# Antibody variants against a Burkholderiaceae antibiotic biosynthesis monooxygenase

The target, an antibiotic biosynthesis monooxygenase from Burkholderiaceae: MKDRFAAVVHLKIKPEKLDRIKALLSDVGDAMSAEKEFVHAWVHHSKDDPTSLVIYEAWSCDIDYFMENLFSKPYRKTYEAEIASALREERNIEVLDYVQSYPGRRES

The starting antibody Fv, with its heavy chain (HC) and light chain (LC) each numbered sequentially: VH: EVQLVESGAEVKKPGSSVKVSCKASGYTFNDHPIHWVRQAPGQGLEWMGGIIPLYNYPYYAQKFQGRVTITADESTSTAYMELSSLRSEDTAVYYCARAASYFTPELDVWGQGTTVTVSS VL: QSALTQPASVSGSLGQSVTISCTGTSSEVENLEGVSWYQQHPGKAPNLMIYEDERASGVSNRFSGSKSGNTASLTISGLQAEDEADYYCSSRLGFSSLVFGGGTKLTVL

Folding the sequences together gives this model.
Amino acid sequence: MKDRFAAVVHLKIKPEKLDRIKALLSDVGDAMSAEKEFVHAWVHHSKDDPTSLVIYEAWSCDIDYFMENLFSKPYRKTYEAEIASALREERNIEVLDYVQSYPGRRES
Amino acid sequence: EVQLVESGAEVKKPGSSVKVSCKASGYTFNDHPIHWVRQAPGQGLEWMGGIIPLYNYPYYAQKFQGRVTITADESTSTAYMELSSLRSEDTAVYYCARAASYFTPELDVWGQGTTVTVSS
Amino acid sequence: QSALTQPASVSGSLGQSVTISCTGTSSEVENLEGVSWYQQHPGKAPNLMIYEDERASGVSNRFSGSKSGNTASLTISGLQAEDEADYYCSSRLGFSSLVFGGGTKLTVL
Repeated sequence: MKDRFAAVVHLKIKPEKLDRIKALLSDVGDAMSAEKEFVHAWVHHSKDDPTSLVIYEAWSCDIDYFMENLFSKPYRKTYEAEIASALREERNIEVLDYVQSYPGRRES
Repeated sequence: EVQLVESGAEVKKPGSSVKVSCKASGYTFNDHPIHWVRQAPGQGLEWMGGIIPLYNYPYYAQKFQGRVTITADESTSTAYMELSSLRSEDTAVYYCARAASYFTPELDVWGQGTTVTVSS
Repeated sequence: QSALTQPASVSGSLGQSVTISCTGTSSEVENLEGVSWYQQHPGKAPNLMIYEDERASGVSNRFSGSKSGNTASLTISGLQAEDEADYYCSSRLGFSSLVFGGGTKLTVL
């Protein structure tokens, strides 16, 4: 069933651009979190390299819906305009198909 | 300098397939959509589809849905268009072109074109 | 047949002005979003001239683009022999889809 997808984004950011890109990611993340199709996103950096970010994001819509309705949202424009020149390497995105989930269990 | 270089001319029989390549250089491949546009002899430009390489996400004109497959290989900065079940009316020059950005659709760089001739 | 209609041909004399129209003829293109103009000389690939009302890099200021309602226009002033070519408009159709007009052959007299 294609009612959801996830993506992993790898950003290898120039050290002098790191603060700017993190600010732009925060602005995008804040706006994205209001979309009803947004499930969550985790932003990490490599343990040994704070300028190498890894972003896992999950959506409750398929990739077609995301590309048609969410990818081109105005709140993404500034980030998309600046990101290419801020990177040491081309960014890498892997689009993922859902297989199964294992939610954590908490004692209450 | 930004360039798109396409593969060489092809002569094909009806019912076969053709795969045209489009090698990009001089820019960040993943930052620009690639489009495919064809032109039959004496005819106008016809949009076939495109791809957003960053997401490996293709788009197709309704007319070609089911016959065309557009792919990209990021490691070689190359886009491909494969057209199947060829007919004589598919004889045309096939262009690849890049969009200036994800947000503006203008095709600012074009390949030189690949002539595909379908004859029995 | 195209959702964008252009005249099949236009002509003008050296030094004069000519305008080529591009009209949306279906509900899908009535708003004309992301209009571009391309010049194509015989045997050559198309070349981007105008996006909306902005000239592509290196394009002469004799070329200008405008839009009113569902009609976009390319105006070429001070016609020169080298302007003789085919001209195509395109419009956005959805997020990533495009459509081209049928093309206009410009003859310089």

All structures and effects described here are computed predictions, and none has been confirmed by experiment.

## CDR-H2 and CDR-H1

HC Y55, in CDR-H2, lies against a hydrophobic patch formed by target F66, M67, F71, I93 and V95. What does HC Y55->T do?

Result: Predicted binding is greatly reduced, and the starting design remains the baseline. The variant cannot be placed reliably on the target, so its contacts are unknown. Threonine is probably too short and too polar to cover the surface that the ring spans.

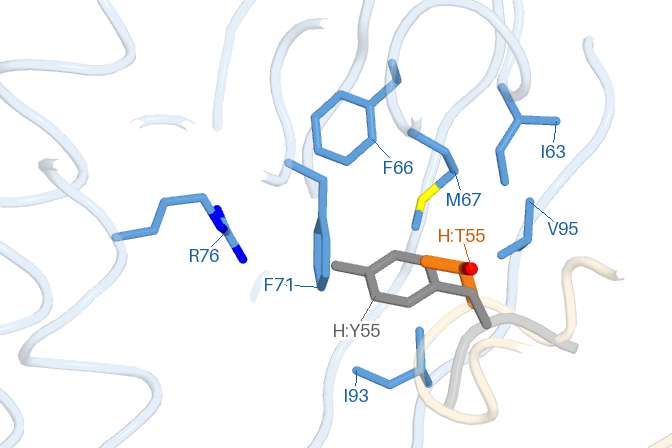
HC Y55->T beside target F66, M67, F71, I93 and V95, with the old side chain in gray, the new one in orange and the target's residues in blue. Each close-up shows one of several predicted models, with close polar atoms joined by dashes; the discussion ignores those that don't recur across predictions.

In the same loop, HC I52 rests on target M67. How does HC I52->V, which shortens the side chain by a carbon, compare?

Result: Predicted affinity rises, and this variant becomes the baseline. The valine touches target F71 as well as M67, although framework residue HC E74 now sits near the like charge of target E90. A smaller hydrophobic side chain may let the loop settle more comfortably against the patch.

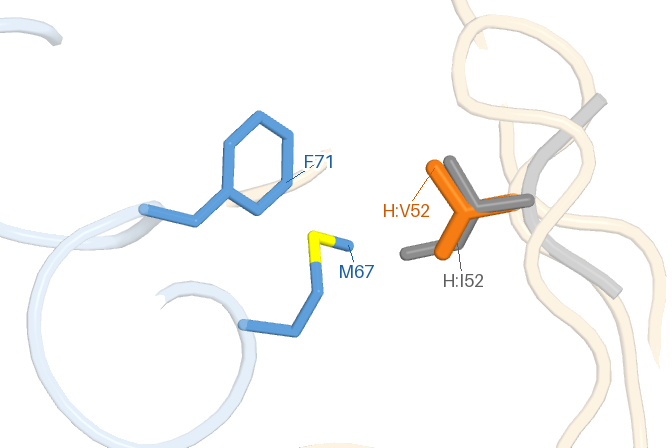
HC I52->V with target M67 and F71.

HC Y57, also in CDR-H2, lies along target helix residues I63, D64 and M67 and hydrogen bonds to D64. What follows from HC Y57->L?

Result: The swap is predicted to weaken binding and is dropped. Leucine keeps target I63 and M67 but loses D64. HC Y55 gains some packing, while HC V52 loses its contacts and the salt bridge from HC D31 to target R91 disappears. The cost may come from both the missing hydrogen bond and this wider shift.

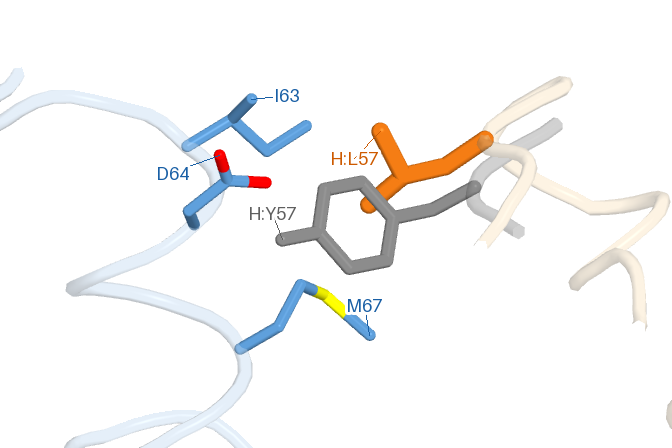
HC Y57->L with target I63, D64 and M67.

In CDR-H1, HC T28 touches target loop residue E90. Does HC T28->V, trading a hydroxyl for a methyl group, make a difference?

Result: Predicted binding is essentially unchanged, so the baseline stays. Valine still touches target E90, HC Y55 picks up contact with target V95, and HC E74 is no longer close to E90. The threonine hydroxyl appears to contribute little.

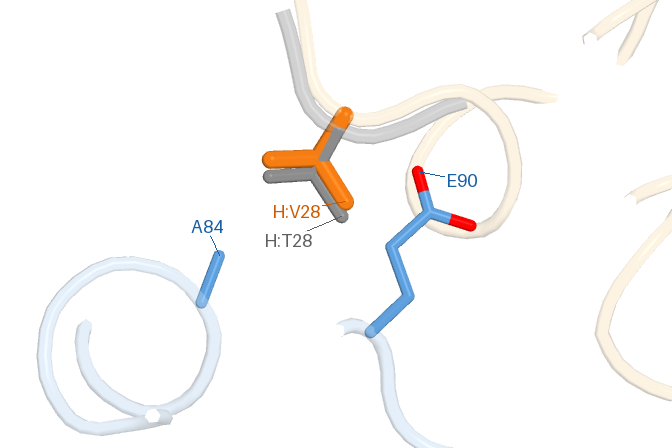
HC T28->V with target A84 and E90.

## CDR-H3 and the neighboring heavy-chain loops

HC F103, in CDR-H3, lies across target S72 and the helix residues R76, K77 and E80. How does HC F103->T fare?

Result: The variant scores below the baseline and is set aside. Threonine reaches only target S72 and R76. HC Y102 gains a backbone hydrogen bond to target S72, while LC F95 loses touch with target M67. Although this stretch of the target is charged, its long side chains offer carbon surfaces that a broad ring probably covers better.

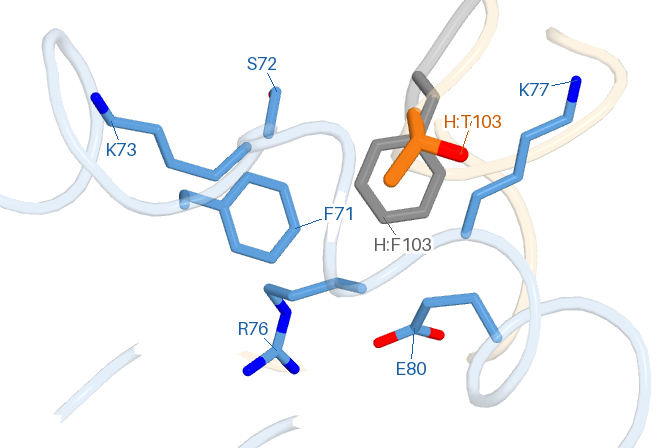
HC F103->T with target S72, R76, K77 and E80.

Next door, HC Y102 leans on target F71. What happens when HC Y102->F removes its hydroxyl?

Result: Predicted binding is improved, and the swap joins HC V52 in the baseline. Phenylalanine keeps target F71, adds contact with E80 and forms a backbone hydrogen bond to S72. Without a hydroxyl that needs water or a polar partner, the ring may sit more snugly and position the backbone better.

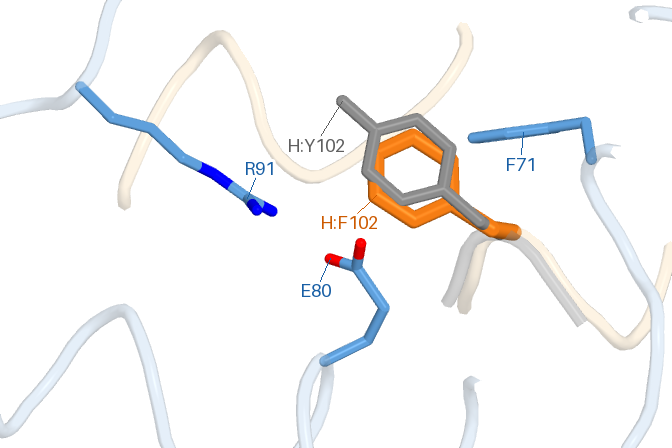
HC Y102->F with target F71, E80 and R91.

Back in CDR-H2, HC Y57 contacts target I63, D64 and M67, with a hydrogen bond to D64. What does removing this hydroxyl, through HC Y57->F, do?

Result: The predicted effect is negative, and tyrosine stays. The ring touches the same residues, but the hydrogen bond is gone. Leucine also loses that bond and also fares worse, which suggests that the link to target D64 matters. A tyrosine hydroxyl seems to be worth keeping where it has a partner.

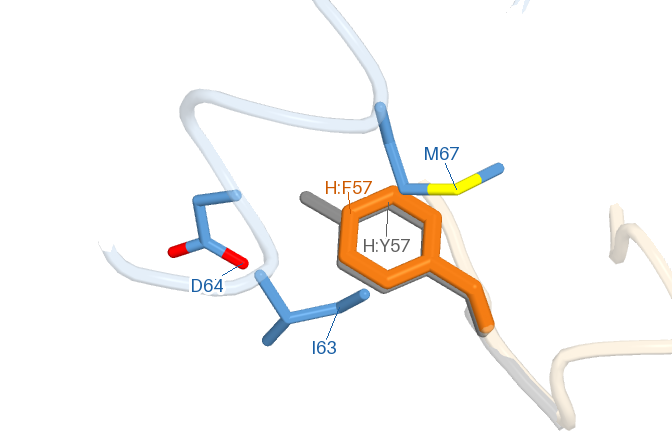
HC Y57->F with target I63, D64 and M67.

The ring of HC F103 spans target S72, R76, K77 and E80. What is the effect of a small polar residue here, HC F103->S?

Result: Predicted affinity falls sharply, and the baseline is retained. Serine only grazes target S72 and K77, probably leaving bare most of the surface that the ring covers.

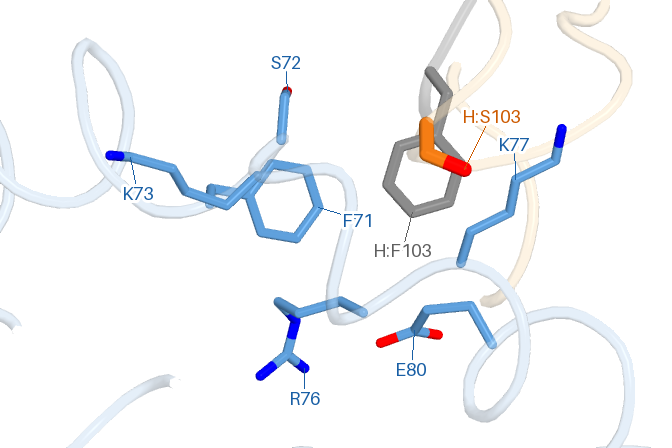
HC F103->S with target S72, R76, K77 and E80.

HC D31, in CDR-H1, forms a salt bridge with target R91. How does the interface respond to HC D31->W?

Result: This variant scores far below the baseline and is discarded. Its modelled position is too uncertain to show new contacts. Tryptophan both removes the charge that pairs with target R91 and adds considerable bulk, and either change could be responsible.

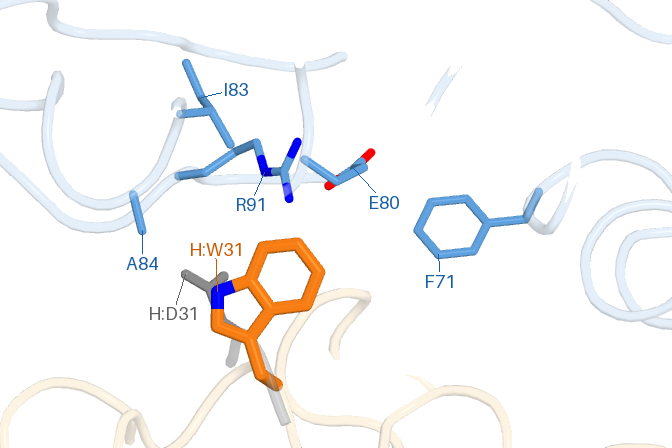
HC D31->W with target F71, E80, I83, A84 and R91.

HC F103 touches the acidic target residue E80, along with S72 and the basic R76 and K77. What does a positive charge, HC F103->K, bring?

Result: The predicted effect is strongly negative, so phenylalanine remains. No dependable arrangement of the complex emerges. Lysine lacks the flat face of the ring and may also be repelled by target R76 and K77.

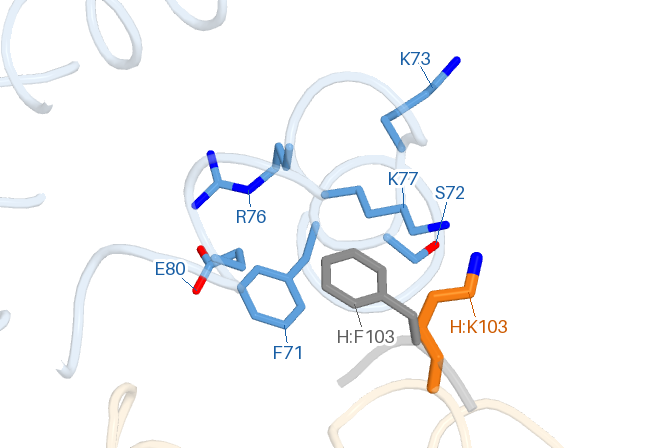
HC F103->K with target S72, R76, K77 and E80.

## CDR-L3

LC G94, in CDR-L3, has no consistent contact with the target. What comes of giving it a side chain with LC G94->S?

Result: Predicted binding is greatly improved, and the swap is carried into the baseline. The serine itself only brushes target E68, but nearby LC S96 now hydrogen bonds to E68 through both backbone and side chain. The benefit therefore looks indirect: serine is less flexible than glycine and may favor a loop shape that presents LC S96 to the target helix.

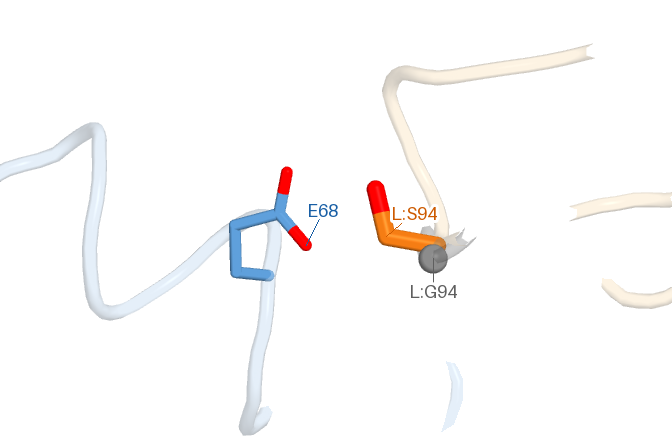
LC G94->S with target E68.

With LC S96 now hydrogen bonded to target E68, how does LC S96->R compare?

Result: Predicted affinity stays about level, and the baseline keeps serine. Arginine retains the backbone hydrogen bond to target E68, lies against D64 and E68, and forms salt bridges with both. The added contacts bring no clear gain, perhaps because they only offset the lost serine hydrogen bond and the cost of desolvating and ordering a long charged side chain.

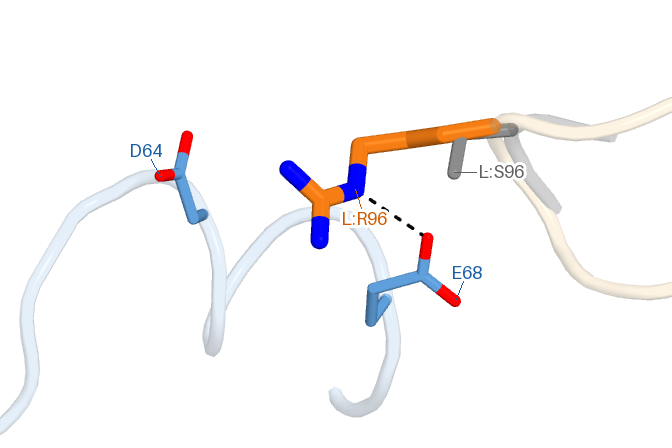
LC S96->R with target D64 and E68.

Between those positions, LC F95 sits against target M67, E68 and F71. What does adding a hydroxyl through LC F95->Y do?

Result: Predicted binding is reduced, and the swap is not kept. Tyrosine holds the same contacts, reaches target S72 and adds a backbone hydrogen bond to E68. However, HC F102 loses its backbone hydrogen bond to target S72, so the larger side chain may be disturbing the fit of CDR-H3.

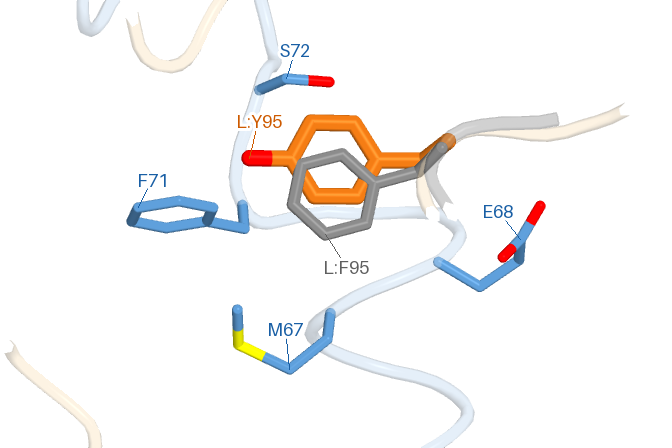
LC F95->Y with target M67, E68, F71 and S72.

## Heavy-chain contacts with charged target residues

HC F103 covers target R76 and K77 as well as S72 and E80. How does a negative charge, HC F103->E, fare there?

Result: The swap is predicted to weaken binding severely and is rejected. Glutamate makes only glancing contact with target S72, K77 and E80, and forms no salt bridge. Since threonine, serine, lysine and glutamate all fall short, the site seems to reward broad nonpolar packing more than charge pairing.

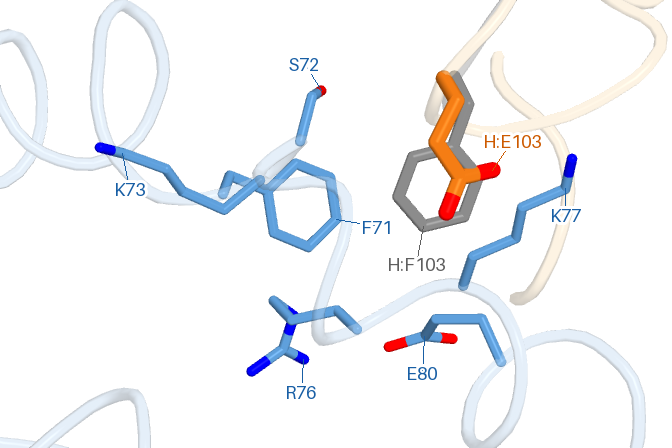
HC F103->E with target S72, R76, K77 and E80.

HC T28 rests against target E90. What happens when HC T28->S keeps the hydroxyl and removes the methyl group?

Result: The predicted effect is roughly neutral, and threonine stays. Serine lightly touches target A84 and E90. HC F29 gains a backbone hydrogen bond to target E90, while HC D31 comes near the like charge of target E80. These shifts may cancel, though the similar outcome with valine suggests that the position simply tolerates small side chains.

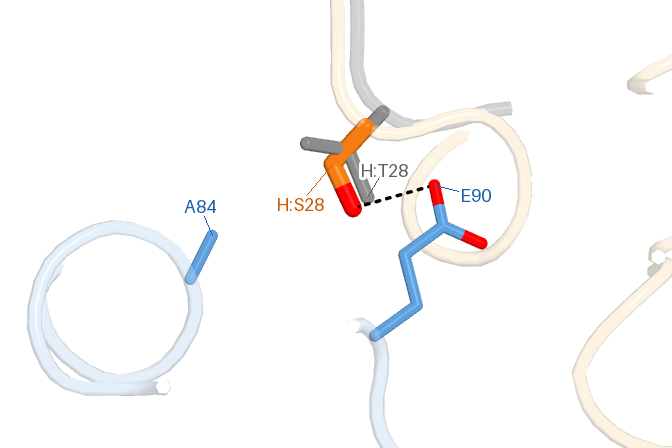
HC T28->S with target A84 and E90.

## The whole interface

The best design carries HC I52->V + HC Y102->F + LC G94->S. It scores far above the starting design, and its interface is modelled with confidence.

Its sequence: VH: EVQLVESGAEVKKPGSSVKVSCKASGYTFNDHPIHWVRQAPGQGLEWMGGIVPLYNYPYYAQKFQGRVTITADESTSTAYMELSSLRSEDTAVYYCARAASFFTPELDVWGQGTTVTVSS VL: QSALTQPASVSGSLGQSVTISCTGTSSEVENLEGVSWYQQHPGKAPNLMIYEDERASGVSNRFSGSKSGNTASLTISGLQAEDEADYYCSSRLSFSSLVFGGGTKLTVL

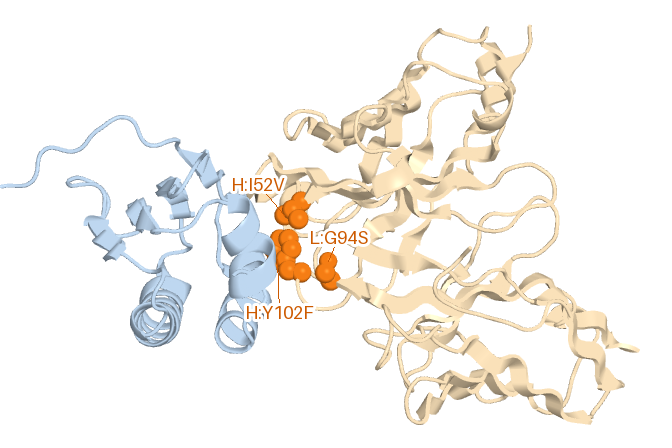
The whole complex, with the target in pale blue, the binder in pale orange and the side chains that differ from the start as orange spheres.

What does this target want from a binder? The predictions favor hydrophobic cover over the patch around target M67 and F71: tyrosine at HC 55, the compact valine at HC 52, and phenylalanine in preference to tyrosine at HC 102 and LC 95. They also favor phenylalanine at HC 103, lying across target R76, K77 and E80 despite their charges.

Around these rings, the favored polar contacts are specific: the HC Y57 hydroxyl with target D64, LC S96 with target E68, and probably HC D31 with target R91. Serine at LC 94 is strongly preferred to glycine, apparently because it shapes the loop. There is some freedom at HC 28, where threonine, valine and serine perform alike, and at LC 96, where arginine matches serine.

The predictions argue against shrinking HC Y55 to threonine, putting small polar or charged residues at HC 103, replacing HC D31 with tryptophan and removing the HC Y57 hydroxyl. Extra contacts alone do not ensure better predicted binding, so each swap is best judged together with its effect on the neighboring residues.